# Shaping a minibinder around an acyltransferase helix

A phenylalanine stands out from a helix near the N-terminus of the target, an acyltransferase from Gammaproteobacteria. The starting design, an 81-residue minibinder, reaches it from all three of its own helices. Every structure and outcome here is computed, and no binding has been measured.

Target sequence: MIKKKTGRLYSYFCYYIFGGVSSARAAGVKVGERCRIYIKDFGSEPFLISIGDNVTITAGVKLITHDGSLSLVRDAQGRRFYYAPIQIGDDVFIGVNSIILPGVTIGREVVVAAGSVVTKDIPSGVVVAGAPAKEIMSFSSWRESKLRFPSECSLQEFDAGEYIEKVRAAIAQQK

Starting binder: SKKEKRKQAFKDFLEELLEEIPDMFDEYIEKYGKEFFSKKQRKENLDNFIEELKKEFPDDFTEEDAKKLKKKVEKQIDKIN

Co-folded model of the target and the binder:
Amino acid sequence: MIKKKTGRLYSYFCYYIFGGVSSARAAGVKVGERCRIYIKDFGSEPFLISIGDNVTITAGVKLITHDGSLSLVRDAQGRRFYYAPIQIGDDVFIGVNSIILPGVTIGREVVVAAGSVVTKDIPSGVVVAGAPAKEIMSFSSWRESKLRFPSECSLQEFDAGEYIEKVRAAIAQQK
Amino acid sequence: SKKEKRKQAFKDFLEELLEEIPDMFDEYIEKYGKEFFSKKQRKENLDNFIEELKKEFPDDFTEEDAKKLKKKVEKQIDKIN
Repeated sequence: MIKKKTGRLYSYFCYYIFGGVSSARAAGVKVGERCRIYIKDFGSEPFLISIGDNVTITAGVKLITHDGSLSLVRDAQGRRFYYAPIQIGDDVFIGVNSIILPGVTIGREVVVAAGSVVTKDIPSGVVVAGAPAKEIMSFSSWRESKLRFPSECSLQEFDAGEYIEKVRAAIAQQK
Repeated sequence: SKKEKRKQAFKDFLEELLEEIPDMFDEYIEKYGKEFFSKKQRKENLDNFIEELKKEFPDDFTEEDAKKLKKKVEKQIDKIN
């Protein structure tokens, strides 16, 4: 009998010991390069989830690949089922506690604001927010508006010191 | 019976995990070439994982199991560089 290495508890071990990308891959999620994954629970169908390069999945994000409410949709043929993949492109940031519904495709260069509920595909190059999530601005405009903030260069003298001092310096520079 | 089946499934998981730990470390350390966490941070993270198992499986994850898992994983952590 062939032993299975995958499972929720194996992915949890990987999360704590090796990090979130290792956890996701151990669960069966397809994950690109340079990702930051801060969740350890990928639900019942992790093999339906694909994540591109340079993606951040922040804490509390739920990636939902099936619609269990269809247990209430019944007739003589029985209850209904719906499963659908989630596909996330490159250069995507998914904010804290957002929910991504089954079958959603997210393009490249997308920001999903914290607490959003993504019910439909998101085209490339946008920032979305809300429940249901709606476009609030272009990615390029959002990016341009943020270039005035502190950079790695402007803060580099604080890299060797205490984190709190770097944060205080950053806040002083944000004016 | 359900309780006994769940207990056996957890026991099987733990035995499989303990068996695979050296290979998991070889794969991840070799693949990346650099430590993602320090040895100290990995040991603290291991303690957090053990506490999560105690919380989720209070009737099935014994102190003996926790000690065995901790010893096995820490042996591998200490081998890094």

That phenylalanine is target F13, in a hydrophobic stretch running from L9 to F18. Each design makes replacements in the incumbent, the best binder so far, and is judged against it. Replacements always refer to the binder.

## Design 1

F49->Y alters a helix 2 ring that rests against target Y12, F13 and Y16. What it does to predicted binding is strengthen it, so this design becomes the incumbent. Tyrosine keeps those contacts and hydrogen-bonds to the backbone of target L9. The added hydroxyl probably anchors a ring that already fits.

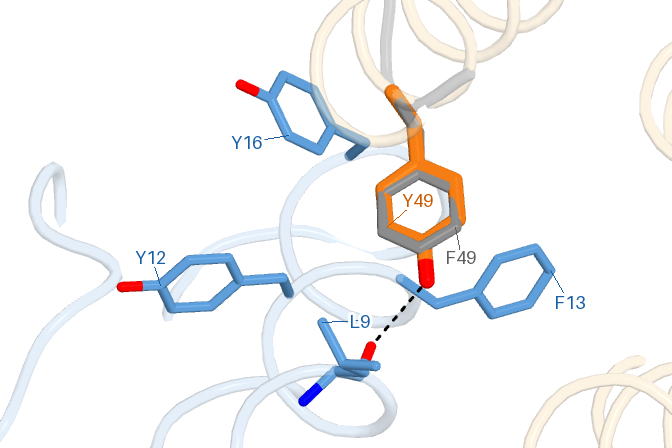
F49->Y beside target L9, Y12, F13 and Y16, with the old side chain gray, the new one orange and target residues blue. Only one of the repeated predictions is pictured each time, with dashes for its possible hydrogen bonds; some don't hold up in repeat predictions, and the text doesn't count them.

## Design 2

E16->M changes a residue grazing target K3, and E56->Q one that forms a salt bridge with target R8. The predicted outcome for engagement is essentially no change, and the incumbent stays. The new side chains only brush target Y10 and K5, respectively, and binder E52 loses its salt bridge to target K40. These charge pairs appear dispensable.

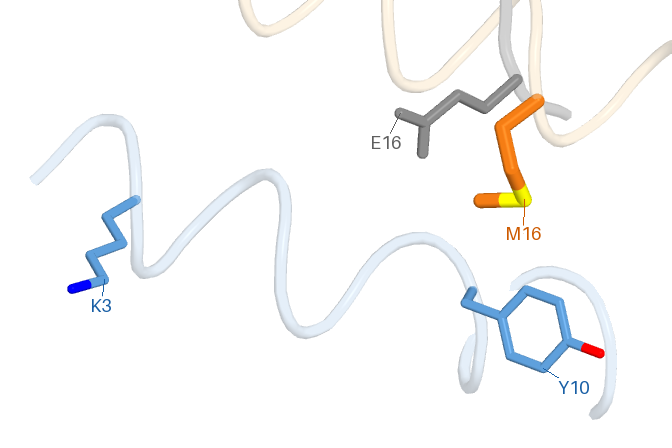
E16->M with target K3 and Y10.

## Design 3

Y28->H shrinks a helix 1 ring lying against target F18. Under this replacement, predicted affinity hardly moves, and it is not adopted. Histidine keeps that packing and hydrogen-bonds to target S22, while binder R42 loses its bond to the target I17 backbone. The gain and loss may cancel.

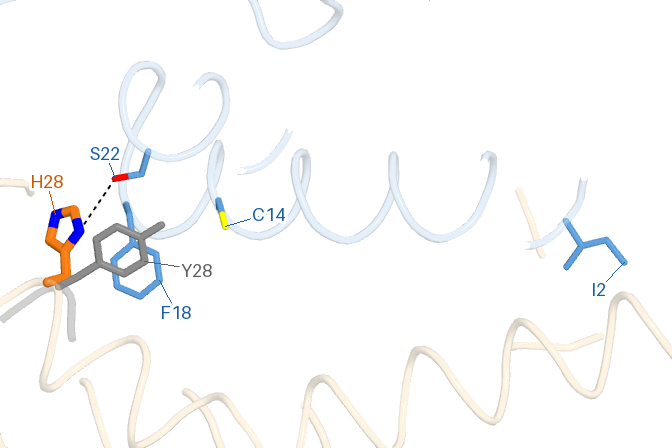
Y28->H with target I2, C14, F18 and S22.

## Design 4

F25->Y, N45->F, Y49->F and F57->L arrive together. The old residues contact, respectively, target I17 and F18, the Y16 ring and backbone, the L9 backbone and nearby aromatics, and the L9 side chain. Benchmarked against the incumbent, the variant ranks far lower for predicted binding. It has no reliable placement on the target. Removing the groups that hydrogen-bond to the target backbone may contribute, but no replacement is isolated.

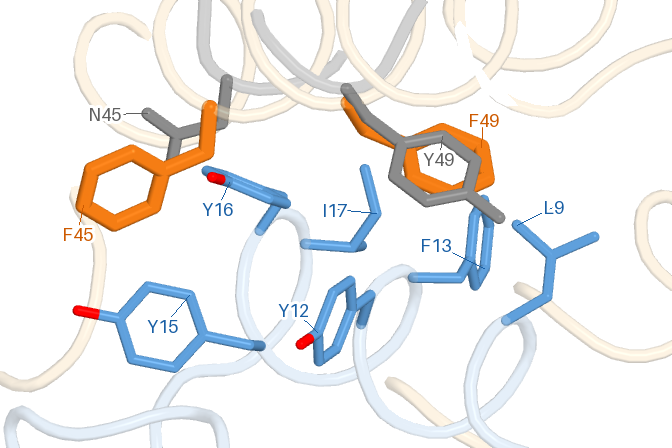
Y49->F and N45->F with target L9, Y12, F13, Y15, Y16 and I17.

## Design 5

This design combines E16->Y, L17->N, R42->H and E52->Q. Binder E16 grazes target K3, L17 packs against target F13, R42 bonds to the target I17 backbone, and E52 engages target Y16 and K40. The set sharply weakens predicted binding, leaving the pose uncertain. Polar asparagine beside target F13 is one plausible cause, since burying an unpaired amide is costly.

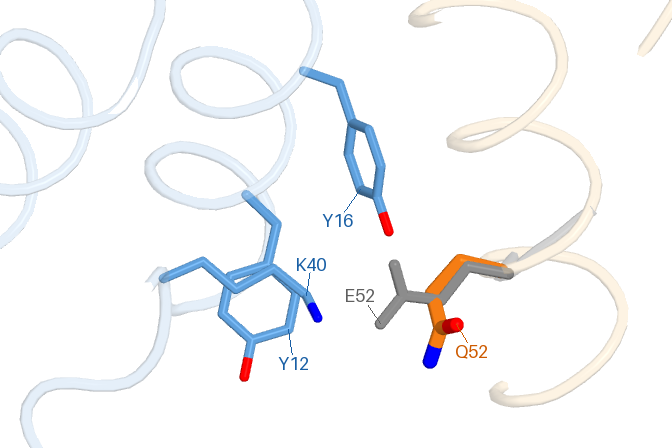
E52->Q with target Y12, Y16 and K40, the variant overlaid on the earlier pose.

## Design 6

L17->I and V73->Y, in helices 1 and 3, both alter side chains touching target F13. The computed outcome is a large loss, and no dependable pose emerges. Isoleucine branches closer to the backbone than leucine, and tyrosine is much larger than valine, so either could distort the pocket around that ring.

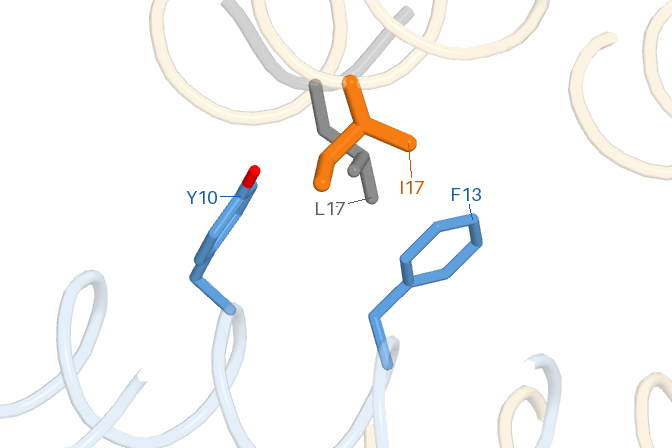
L17->I with target Y10 and F13.

## Design 7

E20->F replaces a contact with target M1 and I2, while Y49->F removes the hydroxyl bonded to the target L9 backbone. Under the pair, predicted affinity moves downward. Binder F20 finds no lasting partner, and F49 keeps its aromatic packing without the hydrogen bond. This fits the hydroxyl's role in design 1, though position 20 may share responsibility.

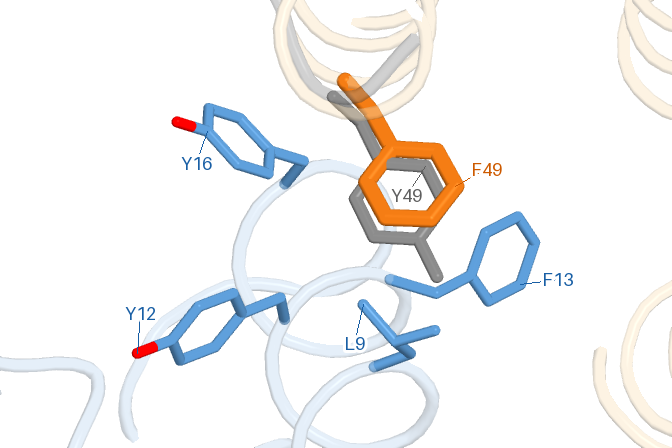
Y49->F with target L9, Y12, F13 and Y16.

## Design 8

N45->D and Y49->Q change the helix 2 residues that bond to the backbone at target Y16 and L9, the latter also lying among the target's aromatics. Against the incumbent, this variant ranks far lower in predicted binding. The binder shifts, taking D45 to target Y38 and Q49 to target Y15 and Y16, and both bonds disappear. Aspartate lacks asparagine's hydrogen-bond donor and glutamine has no ring, which could explain the slip.

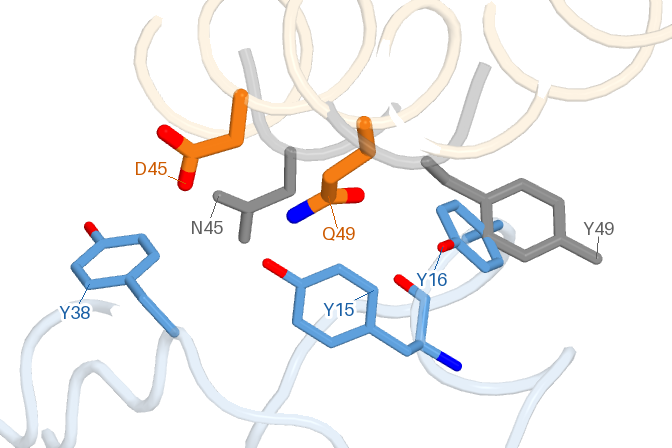
Y49->Q and N45->D with target Y15, Y16 and Y38, the old binder overlaid on the new pose.

## Design 9

M24->L alters a contact with target F13 and F18, and L46->D one with target I17. Their predicted effect is to weaken binding. The pose shifts, with binder L24 meeting target Y10 and D46 making no stable contact. A charge beside hydrophobic target I17 is the likelier problem, although the pair cannot be separated.

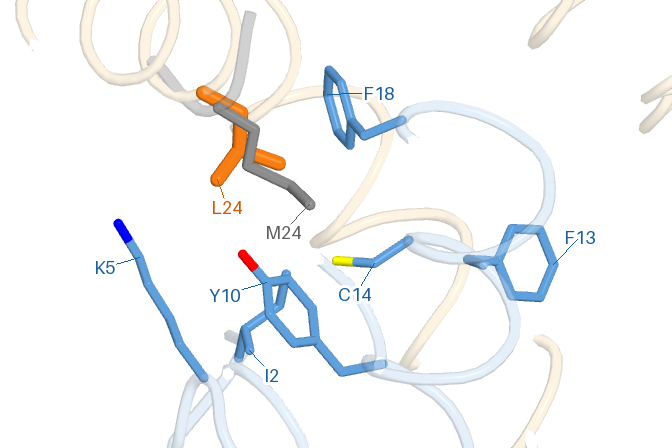
M24->L with target I2, K5, Y10, F13, C14 and F18.

## Design 10

F13->H changes the binder's ring against target L9 and Y10, and I21->F enlarges a contact with target F13. The expected outcome for engagement is a heavy loss. Histidine only skims target K5 and T6, while binder F21 still reaches target F13. Lost hydrophobic cover, crowding by the larger ring, or both may be responsible.

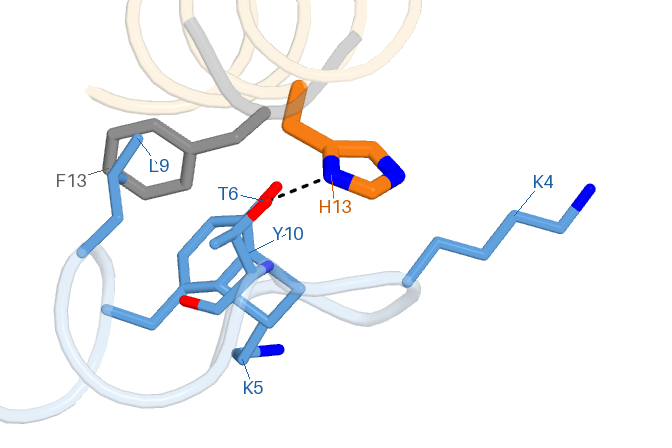
F13->H with target K4, K5, T6, L9 and Y10.

## Design 11

F37->Y changes a loop residue covering target I17, F18 and G19, and R42->L changes the helix 2 residue bonded to the target I17 backbone. Modelled affinity falls steeply. Tyrosine makes only glancing contact, and leucine packs against target I17 but cannot hydrogen-bond through its side chain. Design 3 loses that bond without an overall penalty, so the loosened loop packing may matter here.

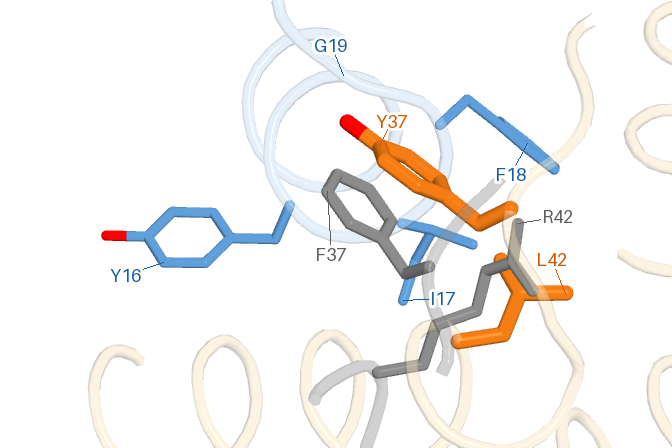
F37->Y and R42->L with target Y16, I17, F18 and G19.

## Design 12

E20->Y and Y49->W revisit the contacts with target M1 and I2 and with target L9, Y12, F13 and Y16. Beside the incumbent, the variant ranks far lower for predicted binding. Binder Y20 just reaches target M1. Tryptophan retains target F13 and Y16 but loses Y12 and the L9 bond, and several helix 1 contacts vanish. Its double ring may be too bulky for this space.

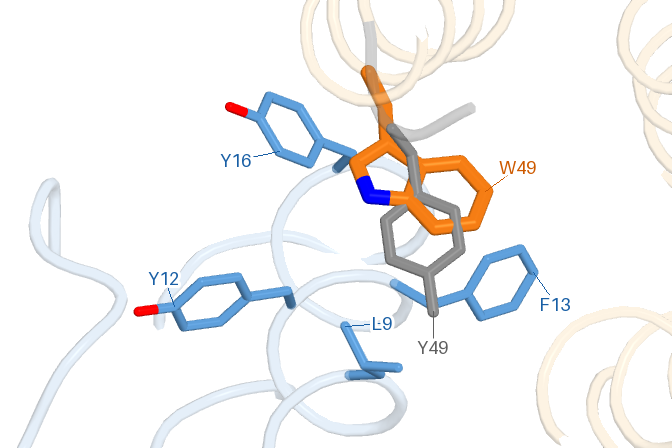
Y49->W with target L9, Y12, F13 and Y16.

## Design 13

Here the replacements are E16->D, I21->F, M24->Q and L53->Q. Binder E16 and L53 lightly touch target K3 and L9, respectively, while I21 and M24 meet target F13, and M24 also target F18. Together they greatly weaken predicted binding, and the pose is unresolved. Extra bulk and polarity around target F13 are plausible causes.

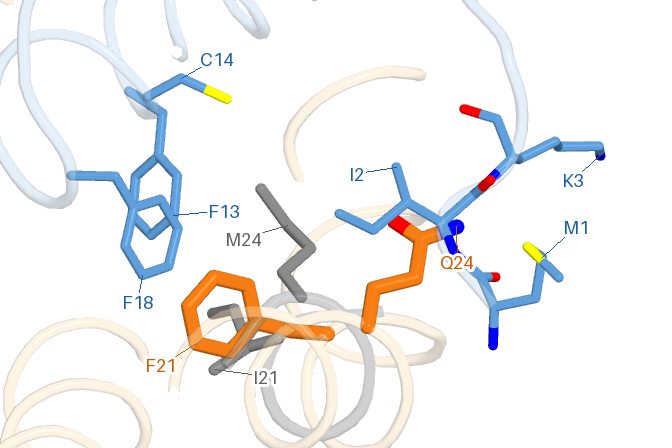
M24->Q and I21->F with target M1, I2, K3, F13, C14 and F18, the variant overlaid on the earlier pose.

## Design 14

E20->F and M24->D alter helix 1 contacts with target M1, I2, F13 and F18. Y49->F and E52->F alter helix 2 residues whose partners include target L9, Y16 and K40. The predicted outcome is a large loss, with no trustworthy pose. The design puts a charge against aromatic rings and removes hydrogen-bonding groups, so several causes are possible.

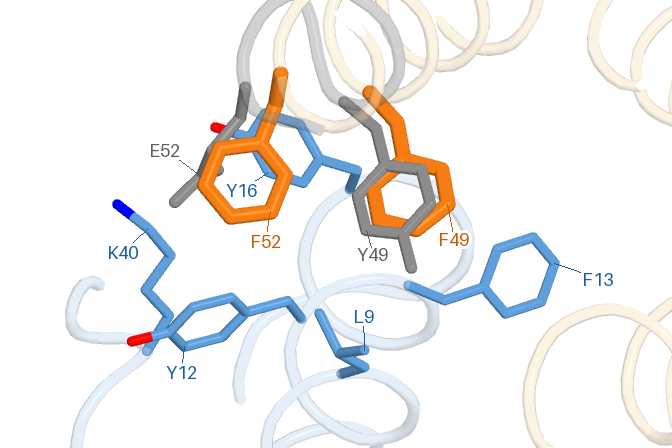
Y49->F and E52->F with target L9, Y12, F13, Y16 and K40.

## Design 15

Y32->L and E35->R lie in the loop after helix 1, where binder Y32 hydrogen-bonds to target R25 and E35 has no regular partner. Under this pair, predicted affinity moves upward, and both enter the incumbent. Neither new residue holds a target contact, though binder E16 now packs against target I2. The contacts do not readily explain the gain.

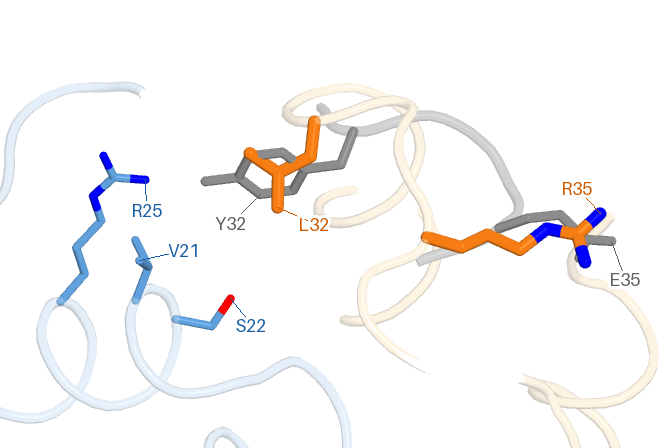
Y32->L and E35->R with target V21, S22 and R25.

## Design 16

R35->E reverts a residue with no settled contact, and F57->Y changes a loop ring resting on target L9. The variant ranks about level with the incumbent in predicted binding and is not retained. Binder E35 brushes target F18, and Y57 still packs against target L9. Unless the replacements offset each other, arginine is probably not the source of the previous gain.

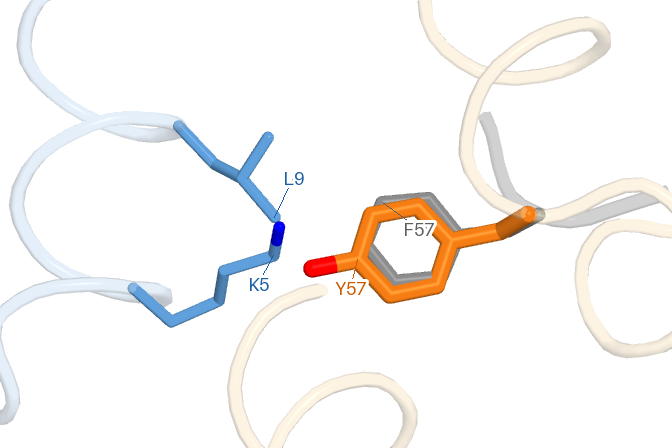
F57->Y with target K5 and L9.

## Design 17

This design joins M24->L, Y28->H, K34->E and R35->E. Binder M24 touches target Y10, F13 and F18, Y28 touches target F18, and neither loop residue has a steady partner. The combination strengthens predicted binding, and all four are carried forward.

Binder L24 packs against target Y10 and F18, while H28 keeps target F18 and hydrogen-bonds to target Y10 and S22. Binder E34 forms a salt bridge with target R36 and a backbone-to-backbone bond with target C35. Binder E35 hydrogen-bonds to the backbone of target G20, V21 and I37. The acidic loop appears to extend the interface onto a basic patch. Since the other three replacements bring no gain in earlier settings, K34->E may be important, but it is never tested alone.

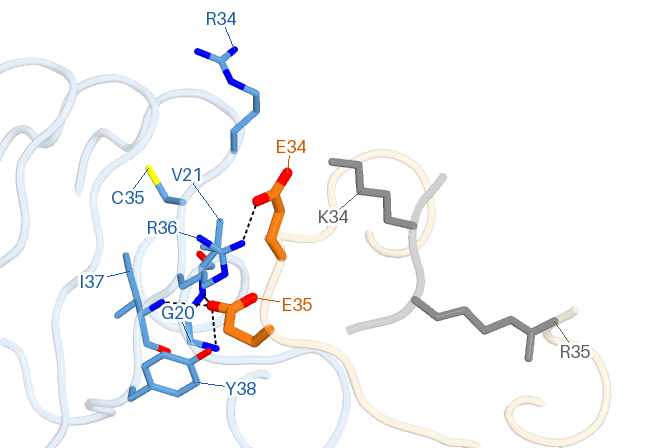
R35->E and K34->E with target G20, V21, R34, C35, R36, I37 and Y38, the old binder overlaid on the new pose.

## What the target wants

Design 17 is the best overall, with a confidently modelled interface and far better predicted binding than the start. Its net replacements are M24->L, Y28->H, Y32->L, K34->E and F49->Y.

Final binder: SKKEKRKQAFKDFLEELLEEIPDLFDEHIEKLGEEFFSKKQRKENLDNYIEELKKEFPDDFTEEDAKKLKKKVEKQIDKIN

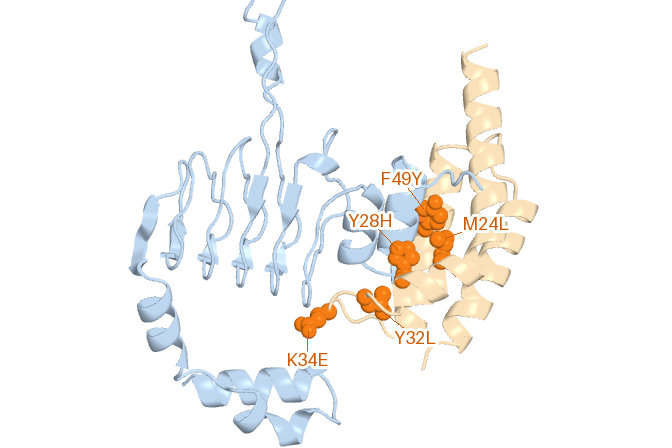
The final complex, with the target pale blue, the binder pale orange and side chains that differ from the start as orange spheres.

The predictions favor well-fitted hydrophobic cover for target L9, F13, I17 and F18, supplied by binder F10, F13, L17, L24, F25, L32, F37, L46 and V73. The clearest single preference is tyrosine at binder position 49, whose ring packs while its hydroxyl reaches the target backbone. Binder R42 and N45 provide further backbone hydrogen bonds. At the edge, the predictions favor H28 beside target Y10 and S22 together with glutamates at binder positions 34 and 35, facing target R36 and nearby backbone.

They argue against charged or polar side chains on the hydrophobic face, extra bulk around target F13, and substitutes for binder Y49. These cautions come mostly from combined replacements, so they say more about the surface as a whole than about any one residue.